The target is a DUF3788 domain-containing protein from Bacillota.

Target sequence: MIDLQDRNHIPSMEELEDLIRNPLFGKFCLEMEQRYGVCGKPEFSRCDWERGWNLKFKKSGKSLCVIYPRENYITVMVVVGAKEKGTVEEQLLELSPLLQDVYHHTKEGNGQRWLMIDLEDEGNVYRDVLKLIDIRYQCR

Starting nanobody, numbered sequentially along the chain: QLQLVESGGGLVQAGGSLRLSCTASGSVDYMGWFRQGPGKEREFVAYIRLTASKIYYADSVKGRFTISRDNAKNTLYLQMNSLKSEDTAVYYCAATLYGPWGKLVWGKGTRVTVSS

Computed backbone of the complex, before any changes:
Amino acid sequence: MIDLQDRNHIPSMEELEDLIRNPLFGKFCLEMEQRYGVCGKPEFSRCDWERGWNLKFKKSGKSLCVIYPRENYITVMVVVGAKEKGTVEEQLLELSPLLQDVYHHTKEGNGQRWLMIDLEDEGNVYRDVLKLIDIRYQCR
Amino acid sequence: QLQLVESGGGLVQAGGSLRLSCTASGSVDYMGWFRQGPGKEREFVAYIRLTASKIYYADSVKGRFTISRDNAKNTLYLQMNSLKSEDTAVYYCAATLYGPWGKLVWGKGTRVTVSS
């Protein structure tokens, strides 16, 4: 199993798939490519809590999401900033209870929420995370 | 200002157990433990992402240390079992108010000494 803390070893997609062991990861990456024409780029974070390699998806200089590899699931970070806040809050009650809980429990800092959303399957949370990413994409 | 207060350190024989606690003055996104042994750099021990109750442990403590929490008291516990001499360190509670990249707020630390 690869060591995501080794900054000298950029993980391959195969290595990430072997670590994660959940087909939703490949499907999520394919969905991002199909919707926005973006591929995830490995980036090494020196963040104290989320140190290591993650997979960043950007379009035209704007971060759409970040995947943090986990064993058997992924964590997807989506930023809700000033431009997205109104739209997200208008739709919030229509999103899954897990997303509502994450939104309400994530503190806003400098006008932004960094939503850390765990995806364990391709159910309602998966579809709603894609909705959040689309809001992020459409709000410029 | 966010403040963190640790307690529970002490002297214990190898193979023994201790329970550390850390109380935060308010809610936080991330909370966890680091330690600094004699002559060593500060190193990660364990943390929890409080928005989803996801817990992570350093390999050196996995299976021996357990995080738990009391949300009503904003308190995080570190149960340390099967202690070894290499666990001797000052244990620091740390937290981030917003997301994973915010500046860490540190407690003053609590000393754990594991004797042979």

All structures and binding outcomes described here are predicted by computation, not measured.

## Variant 1: G32D

In the starting design, the first parent, binder Gly32 only grazes target Trp49. The change G32D is predicted to impair binding severely. The variant has no reliable modelled pose, so its contacts are unknown, but there may be little room for a charged side chain beside the indole ring. Gly32 stays.

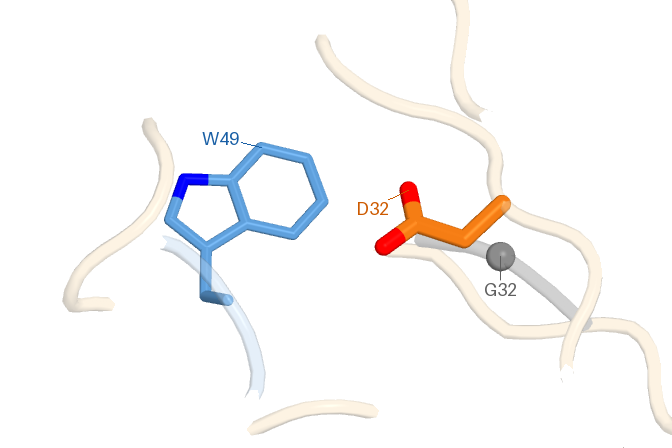
G32D beside target Trp49, with the old residue in gray, the new one in orange and the target in blue. In every panel, a dashed line is a polar contact in that particular model; only those that persist from model to model count as bonds in the text.

## Variant 2: D29R

Binder Asp29 lies at the edge of contact with target His105, Thr106 and Lys107, and D29R reverses its charge. Predicted affinity is much lower. Again the binder cannot be placed with confidence. Repulsion between the arginine and Lys107 is one possible cause, and the change is dropped.

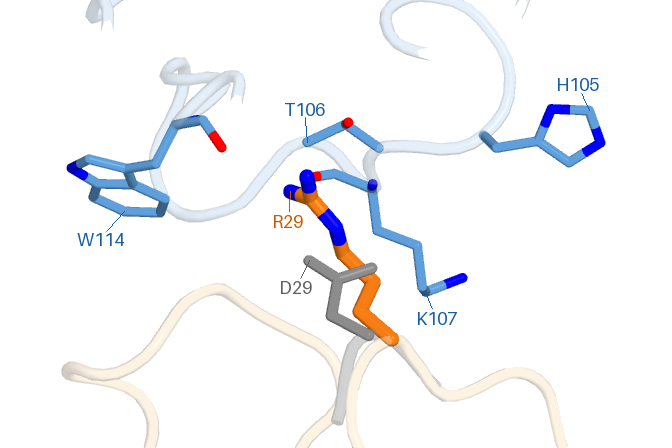
D29R, laid onto the parent's pose, near target His105, Thr106, Lys107 and Trp114.

## Variant 3: W101F

Binder Trp101 rests against a hydrophobic patch formed by target Cys47, Met77 and Trp114. W101F, which supplies a smaller aromatic ring, is predicted to improve binding. Phenylalanine touches the same residues, while binder Asp29 gains a hydrogen bond to the backbone of target Lys107. The smaller ring probably fits the patch more easily and lets neighboring loops settle. This variant becomes the parent.

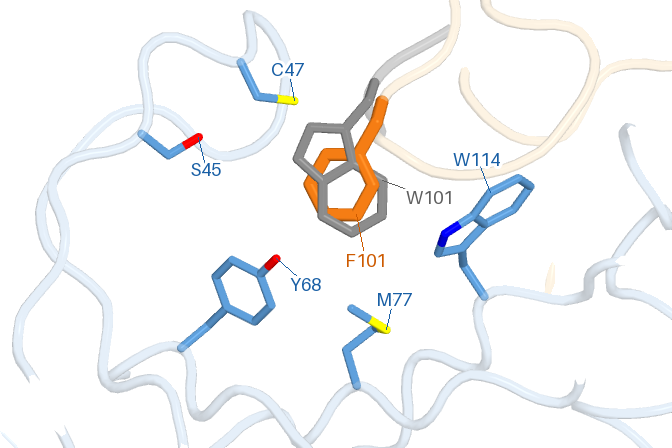
W101F among target Ser45, Cys47, Tyr68, Met77 and Trp114.

## Variant 4: L104T

L104T puts a small polar residue in place of binder Leu104, which lies against target Asp48 and Trp49. Predicted binding is greatly improved. Threonine stays in contact with Trp49 and forms hydrogen bonds to both target residues. The likely advantage is that its hydroxyl satisfies polar groups that leucine could only cover. The change is carried forward.

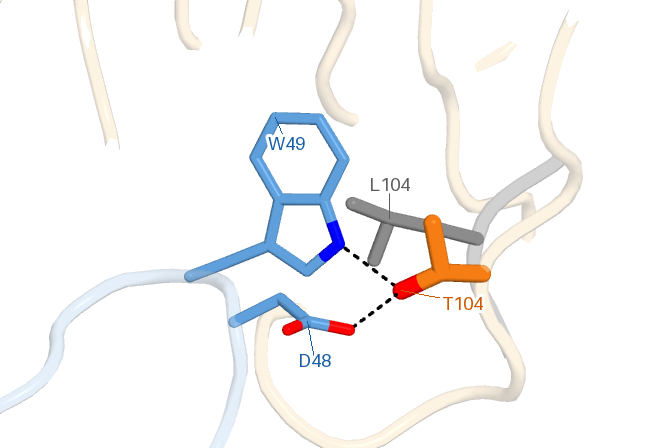
L104T beside target Asp48 and Trp49.

## Variant 5: A52Q, K54R and T96S

This variant combines A52Q, K54R and T96S. In the parent, Ala52 scarcely reaches target Asp118, Lys54 touches target Tyr73 and forms a salt bridge with Glu120, and Thr96 contacts target Trp49. Together the changes are predicted to be helpful.

Gln52 reaches target Leu98 and Val102 and hydrogen-bonds to the backbone of Asp118. Arg54 keeps the lysine's contacts and adds a salt bridge to Asp118, as its broad guanidinium group allows, while Ser96 still touches Trp49. Fuller engagement around Asp118 may explain the gain, although no single change can be credited. All three pass into the new parent.

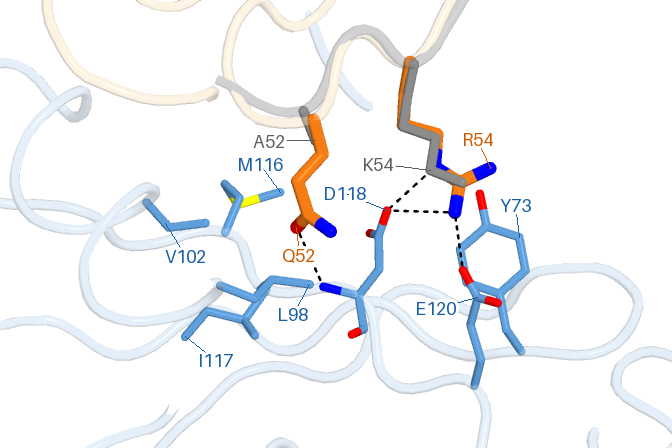
K54R and A52Q near target Tyr73, Leu98, Val102, Asp118 and Glu120.

## Variant 6: Y30E

Binder Tyr30 lies across target Trp49 and Glu50 and hydrogen-bonds to the latter. With Y30E, predicted affinity is far lower. The glutamate still touches Trp49 but loses Glu50, as does binder Tyr56. Replacing an aromatic hydrogen-bond donor with a carboxylate probably repels this acidic part of the target. The parent keeps Tyr30.

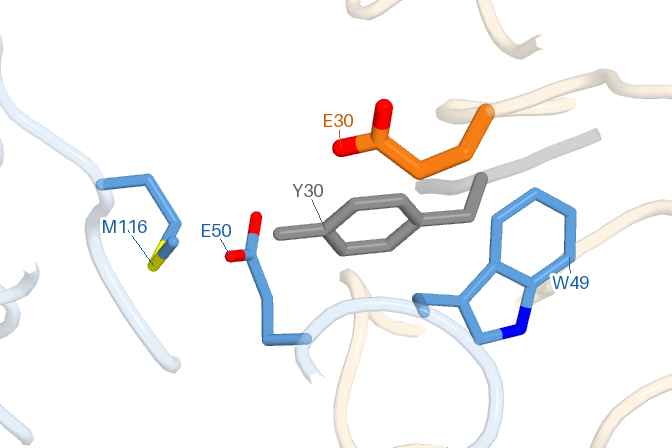
Y30E with target Trp49, Glu50 and Met116.

## Variant 7: R49N, Y56H and P100L

Here R49N, Y56H and P100L are made together. Binder Arg49 contacts target Met116 and forms a salt bridge with Asp118, despite lying near the positive Arg70. Binder Tyr56 hydrogen-bonds to target Glu50 and Arg70, and binder Pro100 sits against target Trp49, Glu50 and Met116. The combination is predicted to be very harmful.

The binder shifts on the target. Asn49 has no salt bridge, and both His56 and Leu100 lose contact with Glu50. Any of these losses could contribute, and their effects cannot be separated. None of the changes is kept.

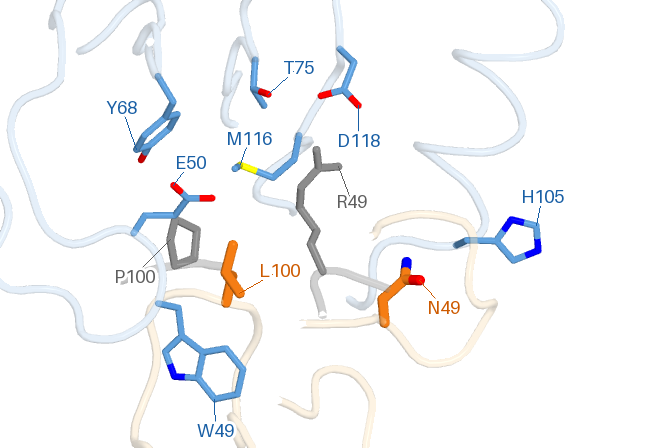
P100L and R49N with target residues including Trp49, Glu50, His105, Met116 and Asp118.

## Variant 8: T51R

T51R lengthens the side chain of binder Thr51, which touches His105 on a target helix. Predicted binding is reduced. The arginine gains a salt bridge to target Asp101 and a hydrogen bond to His105, but neighboring binder Gln52 loses its hold on target Val102 and the Asp118 backbone. Accommodating the long side chain seems to cost more than its new bonds return, so Thr51 remains.

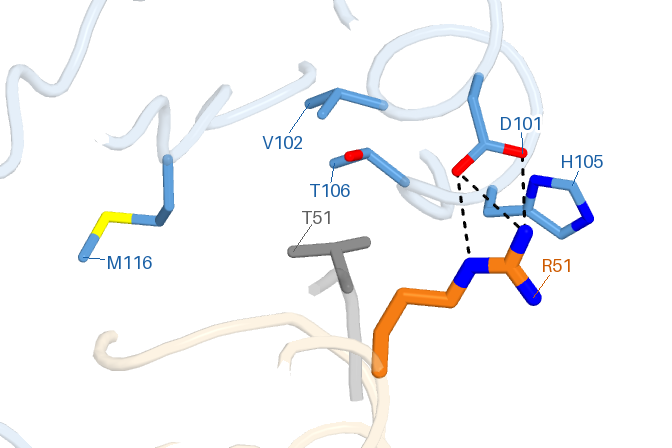
T51R near target Asp101, Val102, His105, Thr106 and Met116.

## Variant 9: Q52R

Binder Gln52 contacts target Leu98, Val102 and Asp118, with a hydrogen bond to the Asp118 backbone. Q52R is predicted to impair binding. Arginine preserves the hydrophobic contacts but gives up Asp118 for a salt bridge with target Asp101. The backbone hydrogen bond appears to be the more valuable interaction, and Gln52 is retained.

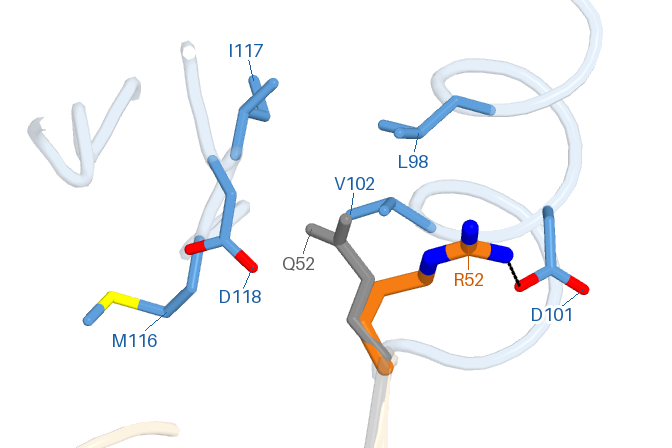
Q52R near target Leu98, Asp101, Val102 and Asp118.

## Variant 10: T104Y

Binder Thr104 hydrogen-bonds to target Asp48 and Trp49, and T104Y moves its hydroxyl to the end of an aromatic ring. Predicted binding is sharply reduced. Tyrosine touches both residues but hydrogen-bonds only to Trp49. As the comparison with leucine also suggests, this site seems to prefer a compact side chain that can bond to both. The parent is unchanged.

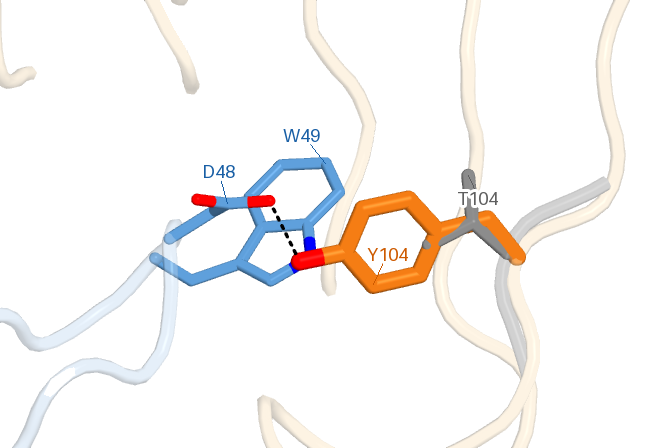
T104Y beside target Asp48 and Trp49, with the parent laid onto the variant's pose.

## Variant 11: Y98F, P100L and T104V

The changes Y98F, P100L and T104V make one binder loop more hydrophobic. In the parent, Tyr98 lies along target Lys107, Glu108, Gly109 and Trp114; Pro100 contacts target Trp49, Glu50 and Met116; and Thr104 bonds to target Asp48 and Trp49. The variant's predicted affinity is much lower.

Phe98 loses Trp114, whereas Leu100 adds a contact with target Tyr68. Val104, though close to threonine in shape, cannot make its side-chain hydrogen bonds. That loss fits the other results at position 104, but the accompanying changes may share responsibility. All three are set aside.

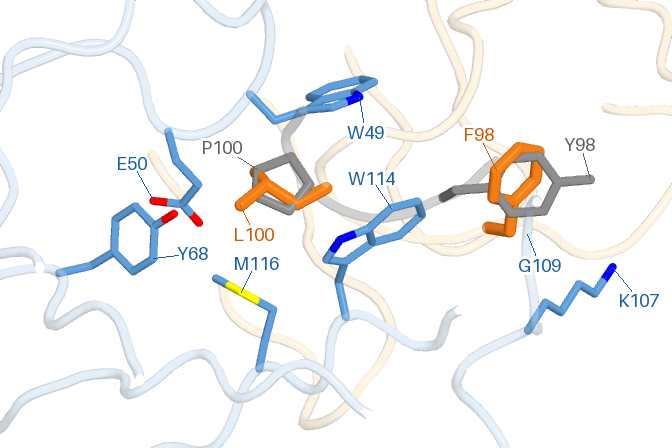
P100L and Y98F with target Trp49, Glu50, Tyr68, Lys107, Gly109, Trp114 and Met116.

## Variant 12: L97E

Binder Leu97 leans on target Lys107, and L97E places a negative charge there. Predicted binding is essentially unchanged. Glutamate maintains the packing and adds a salt bridge to the lysine. The attraction may only just repay the cost of stripping water from the charged groups. With no clear gain, the parent keeps Leu97.

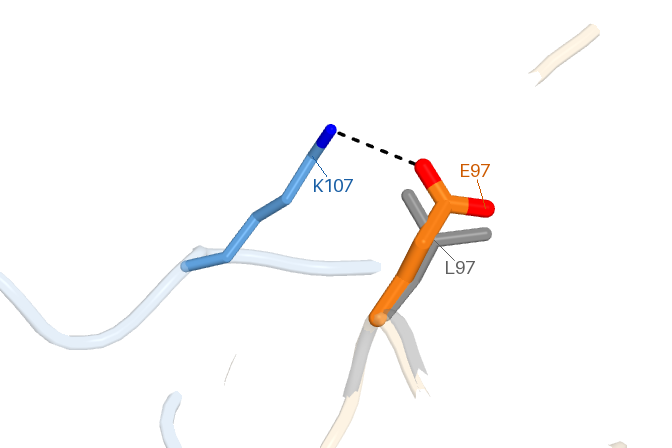
L97E beside target Lys107.

## Variant 13: L97D

L97D replaces the same binder leucine, next to target Lys107, with a shorter acid. This change is predicted to be harmful. Aspartate also forms a salt bridge, but it no longer packs against the lysine, and binder Asp29 loses its bond to the Lys107 backbone. Enough length to lie along the lysine, which leucine and glutamate share, probably matters more than charge. The change is not adopted.

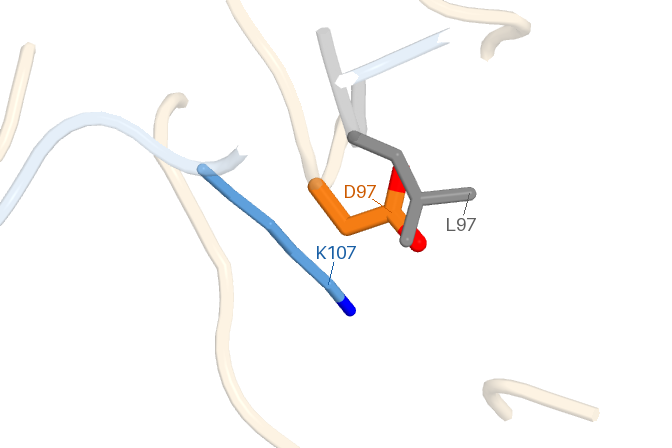
L97D beside target Lys107.

## Variant 14: A95Y

Binder Ala95 makes only marginal contact with target Trp49. Introducing a large ring through A95Y is predicted to impair binding. Tyrosine engages Trp49 no more than alanine does, and binder Tyr56 loses its packing against target Glu50. These small differences do not clearly explain the result. Ala95 stays.

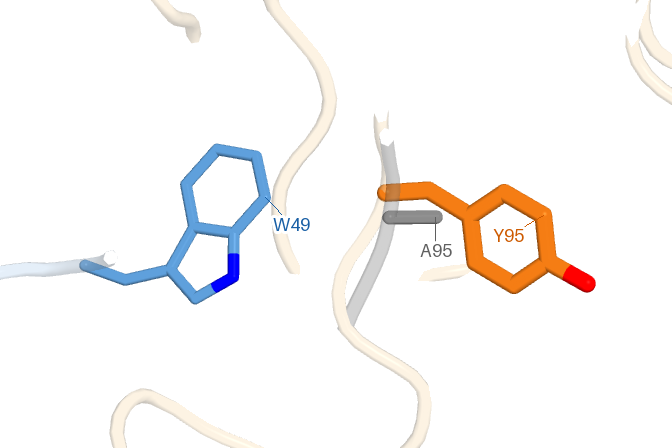
A95Y near target Trp49.

## Variant 15: R49Q

R49Q removes the charge of binder Arg49, which pairs with target Asp118, touches Met116 and lies close to Arg70. Predicted affinity is lower. Glutamine loses the salt bridge and hardly reaches Met116, and binder Gln52 loses its backbone hydrogen bond to Asp118. The arginine's favorable contacts apparently outweigh any repulsion from Arg70, a reading consistent with the variant containing R49N. Arg49 is kept.

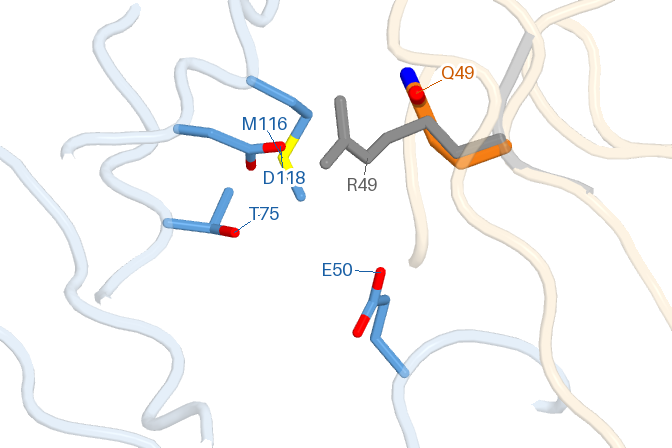
R49Q with target Glu50, Thr75, Met116 and Asp118.

## The final design and what the target favors

The best design is variant 5, which carries A52Q, K54R, T96S, W101F and L104T. Its predicted binding is greatly improved over the start, and its interface is modelled with confidence.

Final sequence: QLQLVESGGGLVQAGGSLRLSCTASGSVDYMGWFRQGPGKEREFVAYIRLTQSRIYYADSVKGRFTISRDNAKNTLYLQMNSLKSEDTAVYYCAASLYGPFGKTVWGKGTRVTVSS

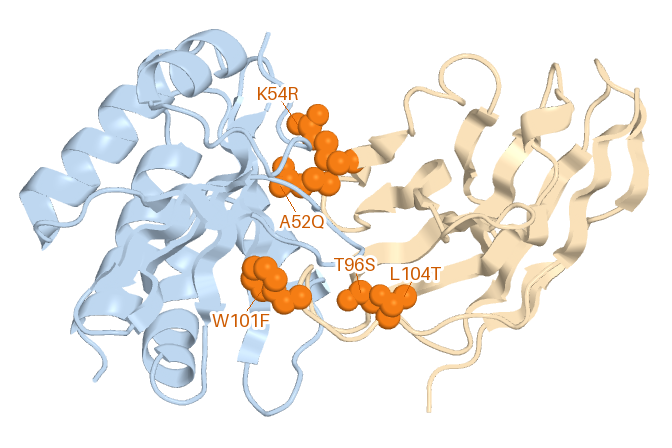
The final complex, with the target in pale blue, the binder in pale orange and side chains that differ from the start as orange spheres.

The predictions favor a binder that surrounds target Trp49 while offering hydrogen bonds to its acidic neighbors, Asp48 and Glu50. Binder Tyr30, Phe34, Tyr47 and Pro100 supply rings around the tryptophan, and Tyr30 and Tyr56 bond to Glu50. Binder position 104 does best with the compact, hydroxyl-bearing threonine. At binder position 101, phenylalanine suits the patch at target Met77 and Trp114 better than tryptophan does.

Around target Asp118 and Glu120, the favored arrangement has positive side chains at binder positions 49 and 54, with a glutamine at 52 to reach the target backbone. Beside target Lys107, it has aspartate at binder position 29 and a side chain at 97 long enough to pack against the lysine.

The predictions disfavor acids at binder positions 30 and 32, arginine at 29, 51 and 52, and tyrosine at 95 and 104. They also caution against adding a salt bridge at the expense of existing packing or backbone hydrogen bonds.